# Fitting a helical minibinder to a Brevibacillus transporter

How can two helices cover an exposed aromatic surface while accommodating the charges at its edges? This site on a Brevibacillus transporter combines strands bearing phenylalanine, tyrosine, arginine and glutamate with proline-rich loops.

Target sequence: MAYNFPPGPPGGGNFPGPPPGPPPSTIPFRGFQQQRFSSFRPCLFRNTFVWLRNGNQFWFYPVFVVPGGASGYRWTGNRWRFYALEIRRVEHFACF

Starting 82-residue binder: SQEEEEEELEDDRNILLTLKFMSNDIESIKNKNIPLKVVEILKYVLEIHRREIAKLKHPSKETLDLFKHVKKETKKLDARFQ

Backbone model:
């Protein structure tokens, strides 16, 4: 089904926004993963660890997927900040 | 501060970029049968953008105008399910 989206975020009754707390404290092991994705669609509303091609790494929480990327929230180390991410910058990502 | 102003400008640009993609997505699907779930997702994401725009001291006119446009188009899609 072309328009089948994953379920909405947890926390019923809340308005949309970033996750209420920080991402996992442990950086995931990159070597083993369930599936490589060509888009962030499977990771919508899930904590997603991103490895950029330039070597930067961060937790990301995608809330909207477009053909060239996704937007959502990037963990800065102390808060979630709204961020738009182009998939061409991404070497790898994994969601949990 | 100058750092705070630069962060706000960056936030405005990220919001605007996402709204442009939303507008394009809506244009691509407006002539198709779409499930209610798609409209629910659009409304959810639109509310995220409303909240982020509300945090800006000086949101750009381009961002405000595009938000209003995307909101209007989303309401048209929602009206199909009235």
């Amino acid at each position: 089904m072309a328009y089948n989206f994953p379920p909405g975020p947890p926390g019923g009754g809340n308005f949309p926004g970033p996750p209420p707390g920080p991402p996992p404290s442990t950086i995931p092991f990159r070597g083993f993963q369930q599936q490589r994705f060509s888009s962030f669609r499977p990771c919508l509303f899930r904590n997603t660890f991103v490895w950029l091609r330039n070597g930067n790494q961060f937790w990301f929480y995608p809330v909207f997927v477009v053909p060239g990327g996704a937007s959502g929230y990037r963990w800065t180390g102390n808060r979630w900040r709204f961020y738009a991410l182009e998939i061409r910058r991404v070497e790898h990502f994994a969601c949990f | 501060s100058q750092e705070e102003e630069e962060e706000e400008l960056e936030d405005d640009r990220n919001i605007l970029l996402t709204l442009k993609f939303m507008s394009n997505d809506i244009e691509s699907i407006k002539n198709k049968n779409i499930p209610l779930k798609v409209v629910e997702i659009l409304k959810y994401v639109l509310e995220i953008h409303r909240r982020e725009i509300a945090k800006l001291k000086h949101p750009s006119k381009e961002t405000l105008d595009l938000f209003k446009h995307v909101k209007k188009e989303t309401k048209k899609l929602d009206a199909r399910f009235q």

All structures and outcomes here are computed, with nothing measured in a laboratory. Each variant mutates the binder and is compared with the baseline, the best design so far.

## Lys7 and Val29

Binder Glu7 forms a salt bridge with target Arg79 and a backbone hydrogen bond with Arg81; binder Ile29 makes no lasting contact. What would you expect from lysine in place of Glu7 and valine in place of Ile29?

Prediction: A decline in binding. Lys7 keeps the hydrogen bond but puts a positive charge beside target Arg79. Repulsion is plausible, although Val29 may contribute.

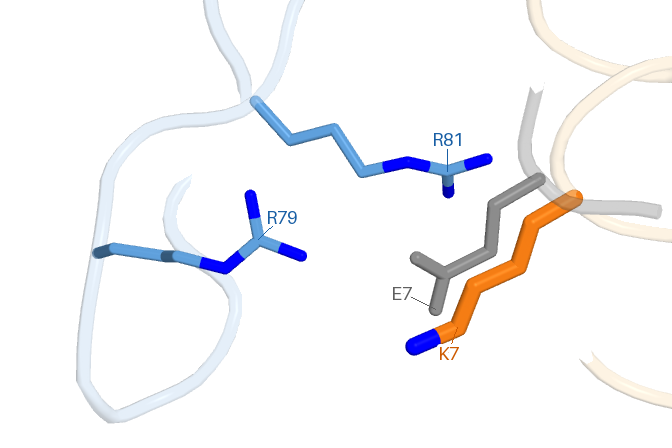
Lysine (orange) in place of Glu7 (gray), with target Arg79 and Arg81 (blue). Each close-up shows one of several predicted models, with close polar atoms joined by dashes; a bond that most other predictions lack is treated as absent in the text.

## His7, Val29 and Ile37

Binder Lys37 rests against target Phe5. What happens with isoleucine in place of Lys37, histidine in place of the arginine-paired Glu7 and valine in place of Ile29?

Prediction: Binding probably deteriorates. His7 touches target Arg81 without either polar bond, Ile37 loses its contact, and Val29 reaches target Tyr3. The lost interactions may matter, but both weakened variants also share Val29.

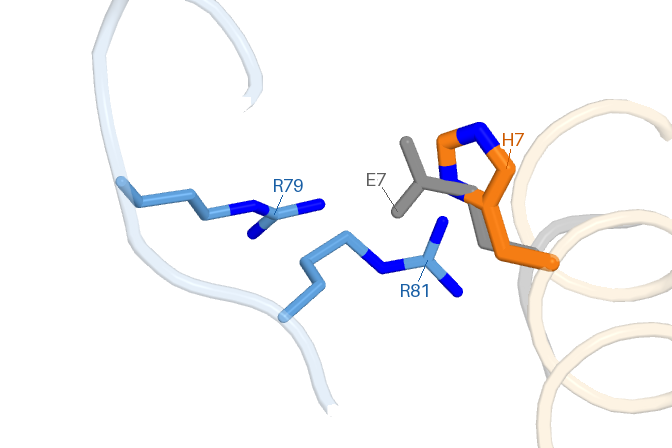
Histidine in place of Glu7, with target Arg79 and Arg81.

## Asp22, Tyr51 and Phe52

Binder Met22 touches target Phe64, Arg51 engages target Phe15 and Pro16, and Glu52 meets target Tyr73 and Phe82. How would you classify aspartate in place of Met22, tyrosine in place of Arg51 and phenylalanine in place of Glu52?

Prediction: Strongly affinity-reducing. No reliable bound arrangement emerges. Possible causes include a charge against target Phe64 and the removal of hydrogen bonds to target Pro16 and Tyr73.

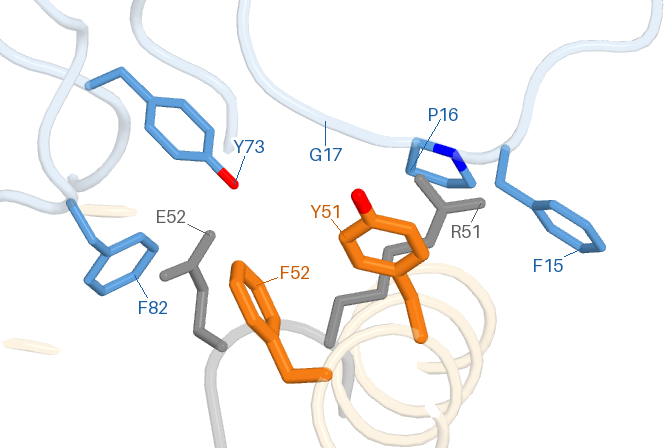
Phe52 and Tyr51 overlaid on the earlier pose, with target Phe15, Pro16, Tyr73 and Phe82.

## Met7, Ala44 and Val48

Binder Tyr44 lies against target Pro9, Pro16 and Phe45, and Ile48 against target Pro16, Val63 and Tyr73. Is the binder stronger or weaker with alanine in place of Tyr44, valine in place of Ile48 and methionine in place of Glu7?

Prediction: Neither; it binds about equally. Ala44 meets target Phe15, Val48 meets target Pro16 and Phe82, and Met7 touches target Arg81. New contacts from binder Leu17 and Phe21 may offset the lost packing and salt bridges.

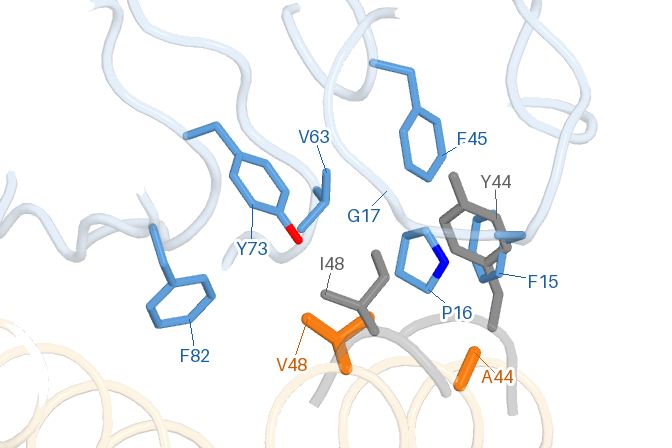
Val48 and Ala44, with target Phe15, Pro16, Phe45, Val63, Tyr73 and Phe82.

## Asp7, Asn11 and Tyr35

Binder Glu7 and Asp11 pair with target Arg79 and Arg81, while binder Pro35 has no steady partner. What would you anticipate from aspartate in place of Glu7, asparagine in place of Asp11 and tyrosine in place of Pro35?

Prediction: A steep decline, with the binder's placement uncertain. Shortening one acid and neutralizing another may undo the arginine pairing, and the binder's loop may miss its rigid proline.

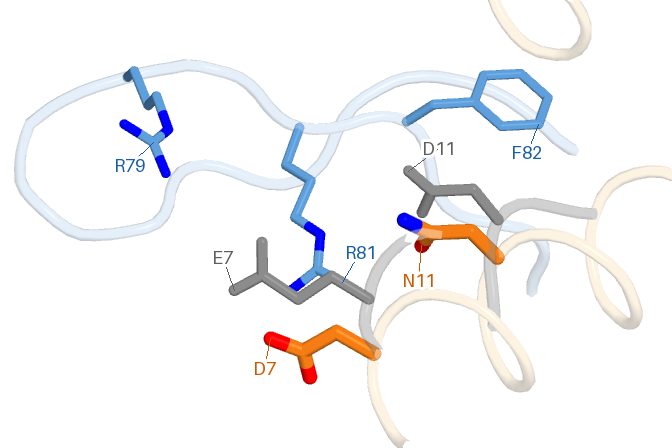
Asp7 and Asn11, with target Arg79, Arg81 and Phe82.

## Gln10, Gly11 and Ile37

Binder Glu10 and Asp11 both pair with target Arg81, and Lys37 touches target Phe5. What happens with glutamine in place of Glu10, glycine in place of Asp11 and isoleucine in place of Lys37?

Prediction: Binding probably deteriorates sharply, and no trustworthy complex emerges. Removing both charges is a likely cause, and glycine may also loosen the helix.

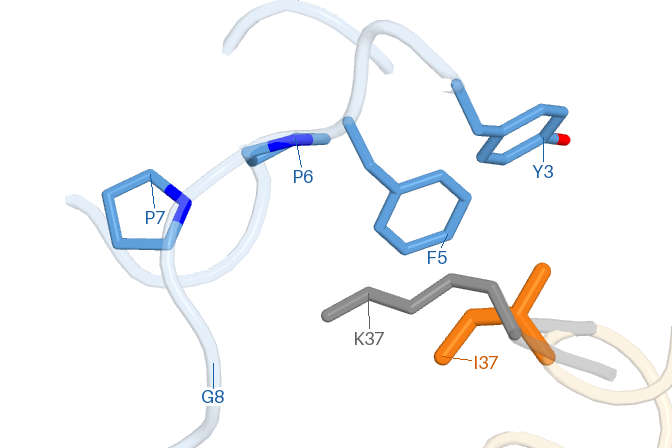
Isoleucine in place of Lys37, with target Tyr3, Phe5 and Pro6.

## Ile35 and Ser47

Binder Glu47 leans on target Phe15 and Pro16. Do serine in place of Glu47 and isoleucine in place of the loop residue Pro35 enhance or reduce affinity?

Prediction: They reduce it, leaving the docking uncertain. Serine may be too short to reach the target loop, or the binder's own loop may change shape.

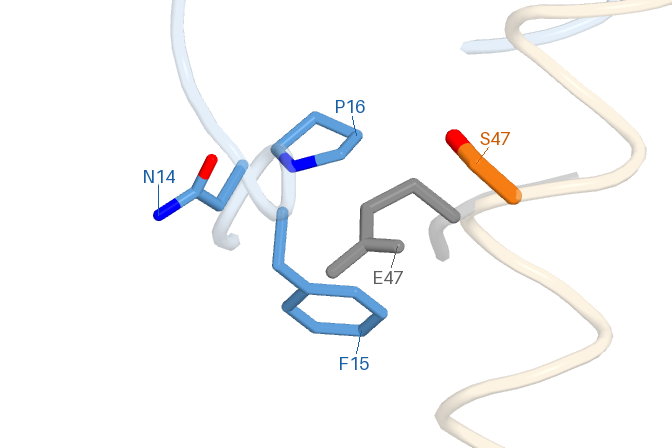
Serine in place of Glu47, with target Asn14, Phe15 and Pro16.

## Tyr14 and Phe52

Binder Asn14 sits against target Phe82, Tyr83 and Ala84, and Glu52 hydrogen-bonds to target Tyr73. Is the binder stronger or weaker with tyrosine in place of Asn14 and phenylalanine in place of Glu52?

Prediction: Much weaker. The binder cannot be placed reliably; perhaps the rings crowd spaces suited to smaller polar groups.

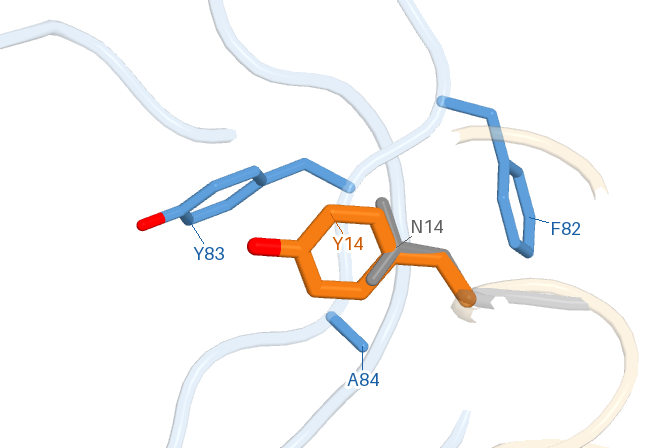
Tyr14 overlaid on the earlier pose, with target Phe82, Tyr83 and Ala84.

## Tyr25, Thr38 and Thr41

Binder Asp25 grazes target Phe64, Val66 and Pro67. Val38 and Ile41 touch target Phe5, with Val38 also on target Tyr3. What would you expect from tyrosine in place of Asp25 and threonine in place of both Val38 and Ile41?

Prediction: An improvement, and all three mutations enter the baseline. Tyr25 settles on target Val66, binder Phe21 gains target Gly69, Ala70 and Glu86, and the threonines make little contact. A ring plausibly suits this nonpolar patch better than a carboxylate, though no mutation is tested alone.

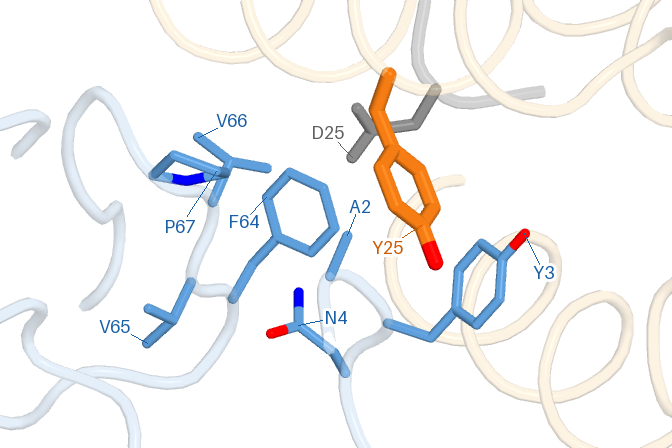
Tyrosine in place of Asp25, with target Tyr3, Phe64, Val66 and Pro67.

## Glu11, Gln38 and Ile52

Binder Asp11 pairs with target Arg81, Glu52 touches target Phe82, and Thr38 lacks a partner. What happens with glutamate in place of Asp11, glutamine in place of Thr38 and isoleucine in place of Glu52?

Prediction: Binding probably weakens. Ile52 keeps its contact and Gln38 adds none, but binder Glu7, Glu10 and Glu11 all disengage from target Arg81. Length may matter alongside charge at position 11.

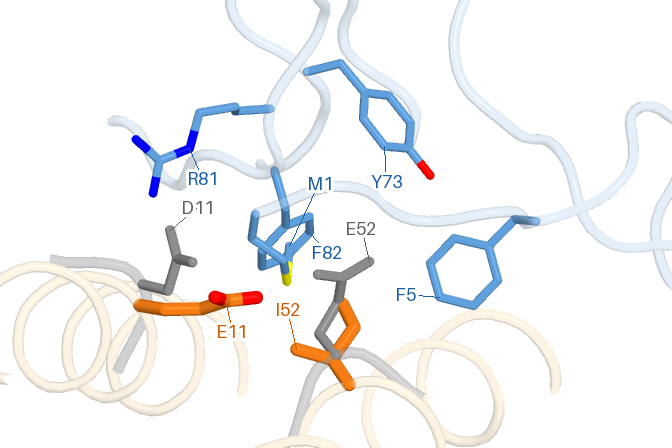
Ile52 and Glu11, with target Tyr73, Arg81 and Phe82.

## Glu15 and Met17

Binder Ile15 touches target Phe82, and Leu17 touches target Ala84 and Glu86. How would you classify glutamate in place of Ile15 with methionine in place of Leu17?

Prediction: Affinity-reducing. Both keep their partners; binder Asn14 gains a hydrogen bond, while binder Tyr44 loses target Phe45. Holding a charge against target Phe82 may carry a desolvation cost.

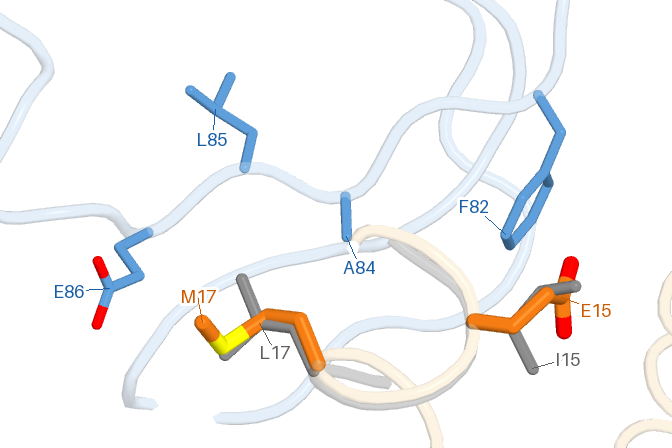
Met17 and Glu15, with target Phe82, Ala84 and Glu86.

## Leu18, Phe37 and Ser44

Binder Thr18 hydrogen-bonds to target Ser71, Tyr44 covers target Pro9, Pro16 and Phe45, and Lys37 now lacks steady contact. Do leucine in place of Thr18, phenylalanine in place of Lys37 and serine in place of Tyr44 make a stronger or weaker binder?

Prediction: A far weaker one, without a dependable bound structure. Since alanine is tolerated at position 44 in another combination, suspicion falls on Leu18, which adds bulk and lacks the hydroxyl.

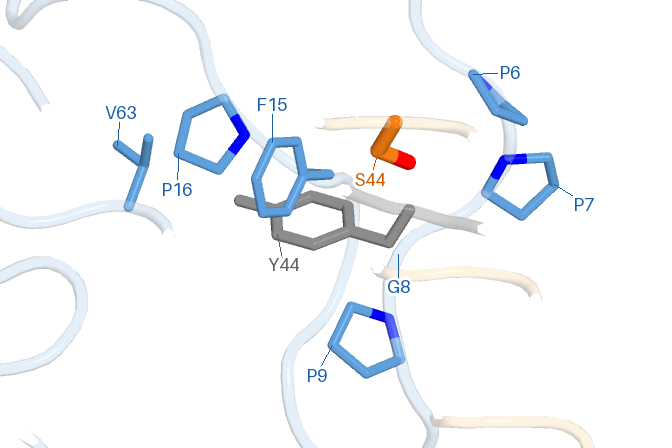
Serine in place of Tyr44, with target Pro9, Phe15, Pro16 and Val63.

## Met21, Glu32 and Phe44

Binder Phe21 covers target Val66, Gly69, Ala70 and Glu86, and Lys32 brushes target Tyr3. What would you anticipate from methionine in place of Phe21, glutamate in place of Lys32 and phenylalanine in place of the proline-facing Tyr44?

Prediction: Essentially no change, so the baseline stands. Met21 keeps most contacts and Phe44 keeps all, suggesting that nonpolar packing suffices. Glu32 hydrogen-bonds to the backbone of target Met1 and Ala2 without evident benefit.

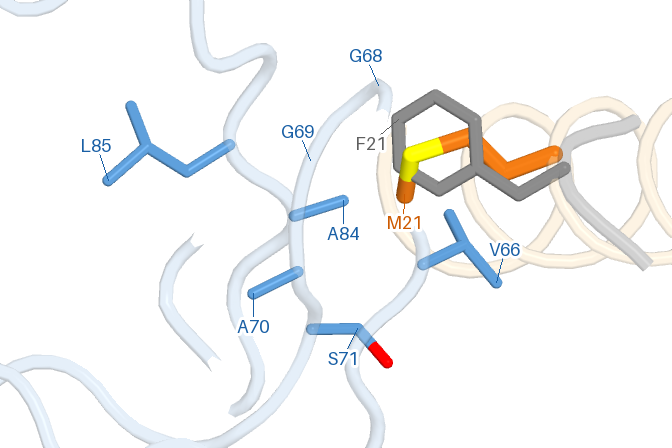
Methionine in place of Phe21, with target Val66, Gly69 and Ala70.

## Lys5 and Ala49

Binder His49 rests on target Phe82, while binder Glu5 makes no lasting contact. What happens with lysine in place of Glu5 and alanine in place of His49?

Prediction: Binding probably improves greatly, and both mutations join the baseline. Neither new residue steadily touches the target, but binder Thr18 gains target Phe82 as binder Asn14 releases it, and binder Tyr25 and Thr41 reach target Phe64. Removing histidine's bulk may let the helices seat better, although the charge reversal could contribute.

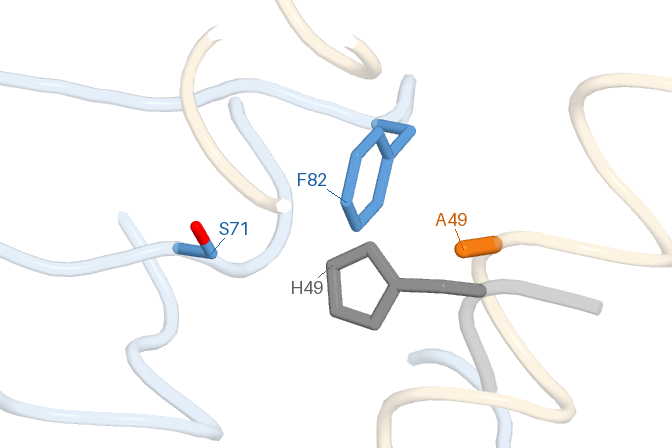
Alanine in place of His49, with target Ser71 and Phe82.

## Ile41 and Tyr51

Binder Thr41 touches target Phe64, and Arg51 now only skims target Phe15 and Pro16. How would you classify isoleucine in place of Thr41 with tyrosine in place of Arg51?

Prediction: Neutral, and neither is kept. Ile41 retains the contact and Tyr51 makes no steady one. Either branched side chain appears adequate at position 41.

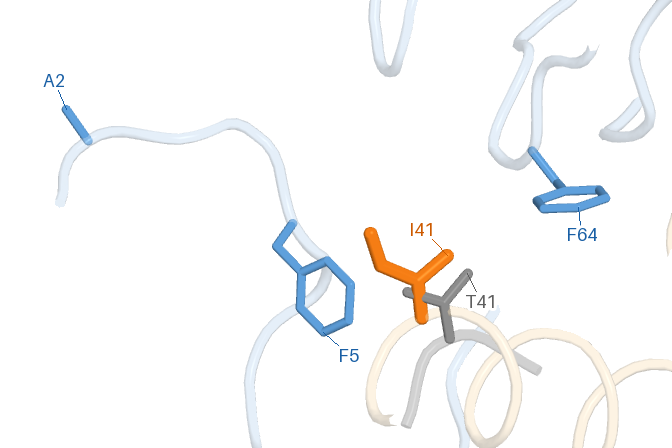
Isoleucine in place of Thr41, with target Ala2, Phe5 and Phe64.

## Gln7 and Arg17

Binder Glu7 engages target Arg81, and Leu17 lies against target Ala84 and Glu86. Is the binder stronger or weaker with glutamine in place of Glu7 and arginine in place of Leu17?

Prediction: Neither, so the baseline stays. Arg17 adds a salt bridge to target Glu86, but target Arg81 loses its hydrogen bond with binder position 7 and its salt bridge with binder Glu10. These changes may cancel.

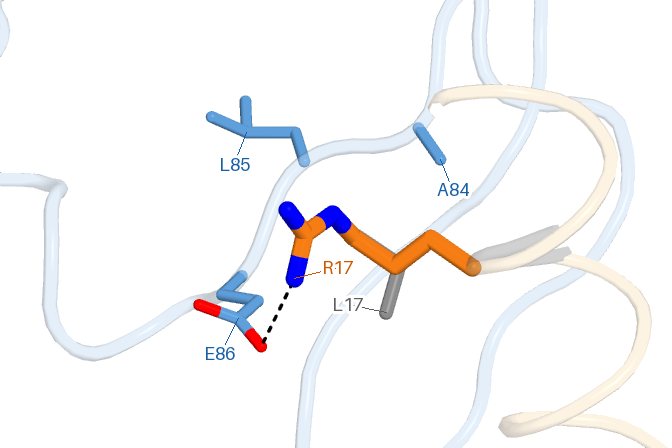
Arginine in place of Leu17, with target Ala84, Leu85 and Glu86.

## What does this target want from a binder?

The best design carries Lys5, Tyr25, Thr38, Thr41 and Ala49, and is predicted to bind far better than the start.

Final sequence: SQEEKEEELEDDRNILLTLKFMSNYIESIKNKNIPLKTVETLKYVLEIARREIAKLKHPSKETLDLFKHVKKETKKLDARFQ

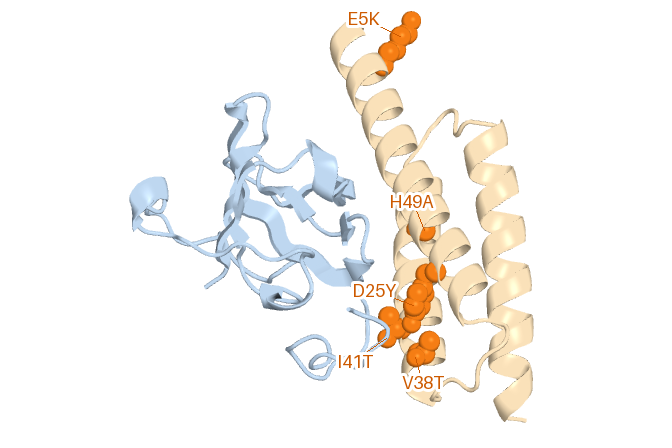
The final complex, with the target pale blue, the binder pale orange and mutated side chains as orange spheres.

The predictions favor nonpolar cover for the target's strands: binder Ile15 and Ile48 on target Phe82, binder Met22, Tyr25 and Val45 on target Phe64, and phenylalanine or methionine at binder position 21 over target Val66. They also favor compact polar residues, with binder Asp11 pairing with target Arg81, and binder Asn14 and Thr18 hydrogen-bonding to target Ala84 and Ser71. A small side chain at binder position 49 appears helpful, while positions 17, 41 and 44 allow some variety.

The predictions disfavor variants that alter binder Asp11, put acids at positions 15 or 22, enlarge positions 14 or 18, or make position 52 hydrophobic. Because the mutations come in groups, each preference remains an inference.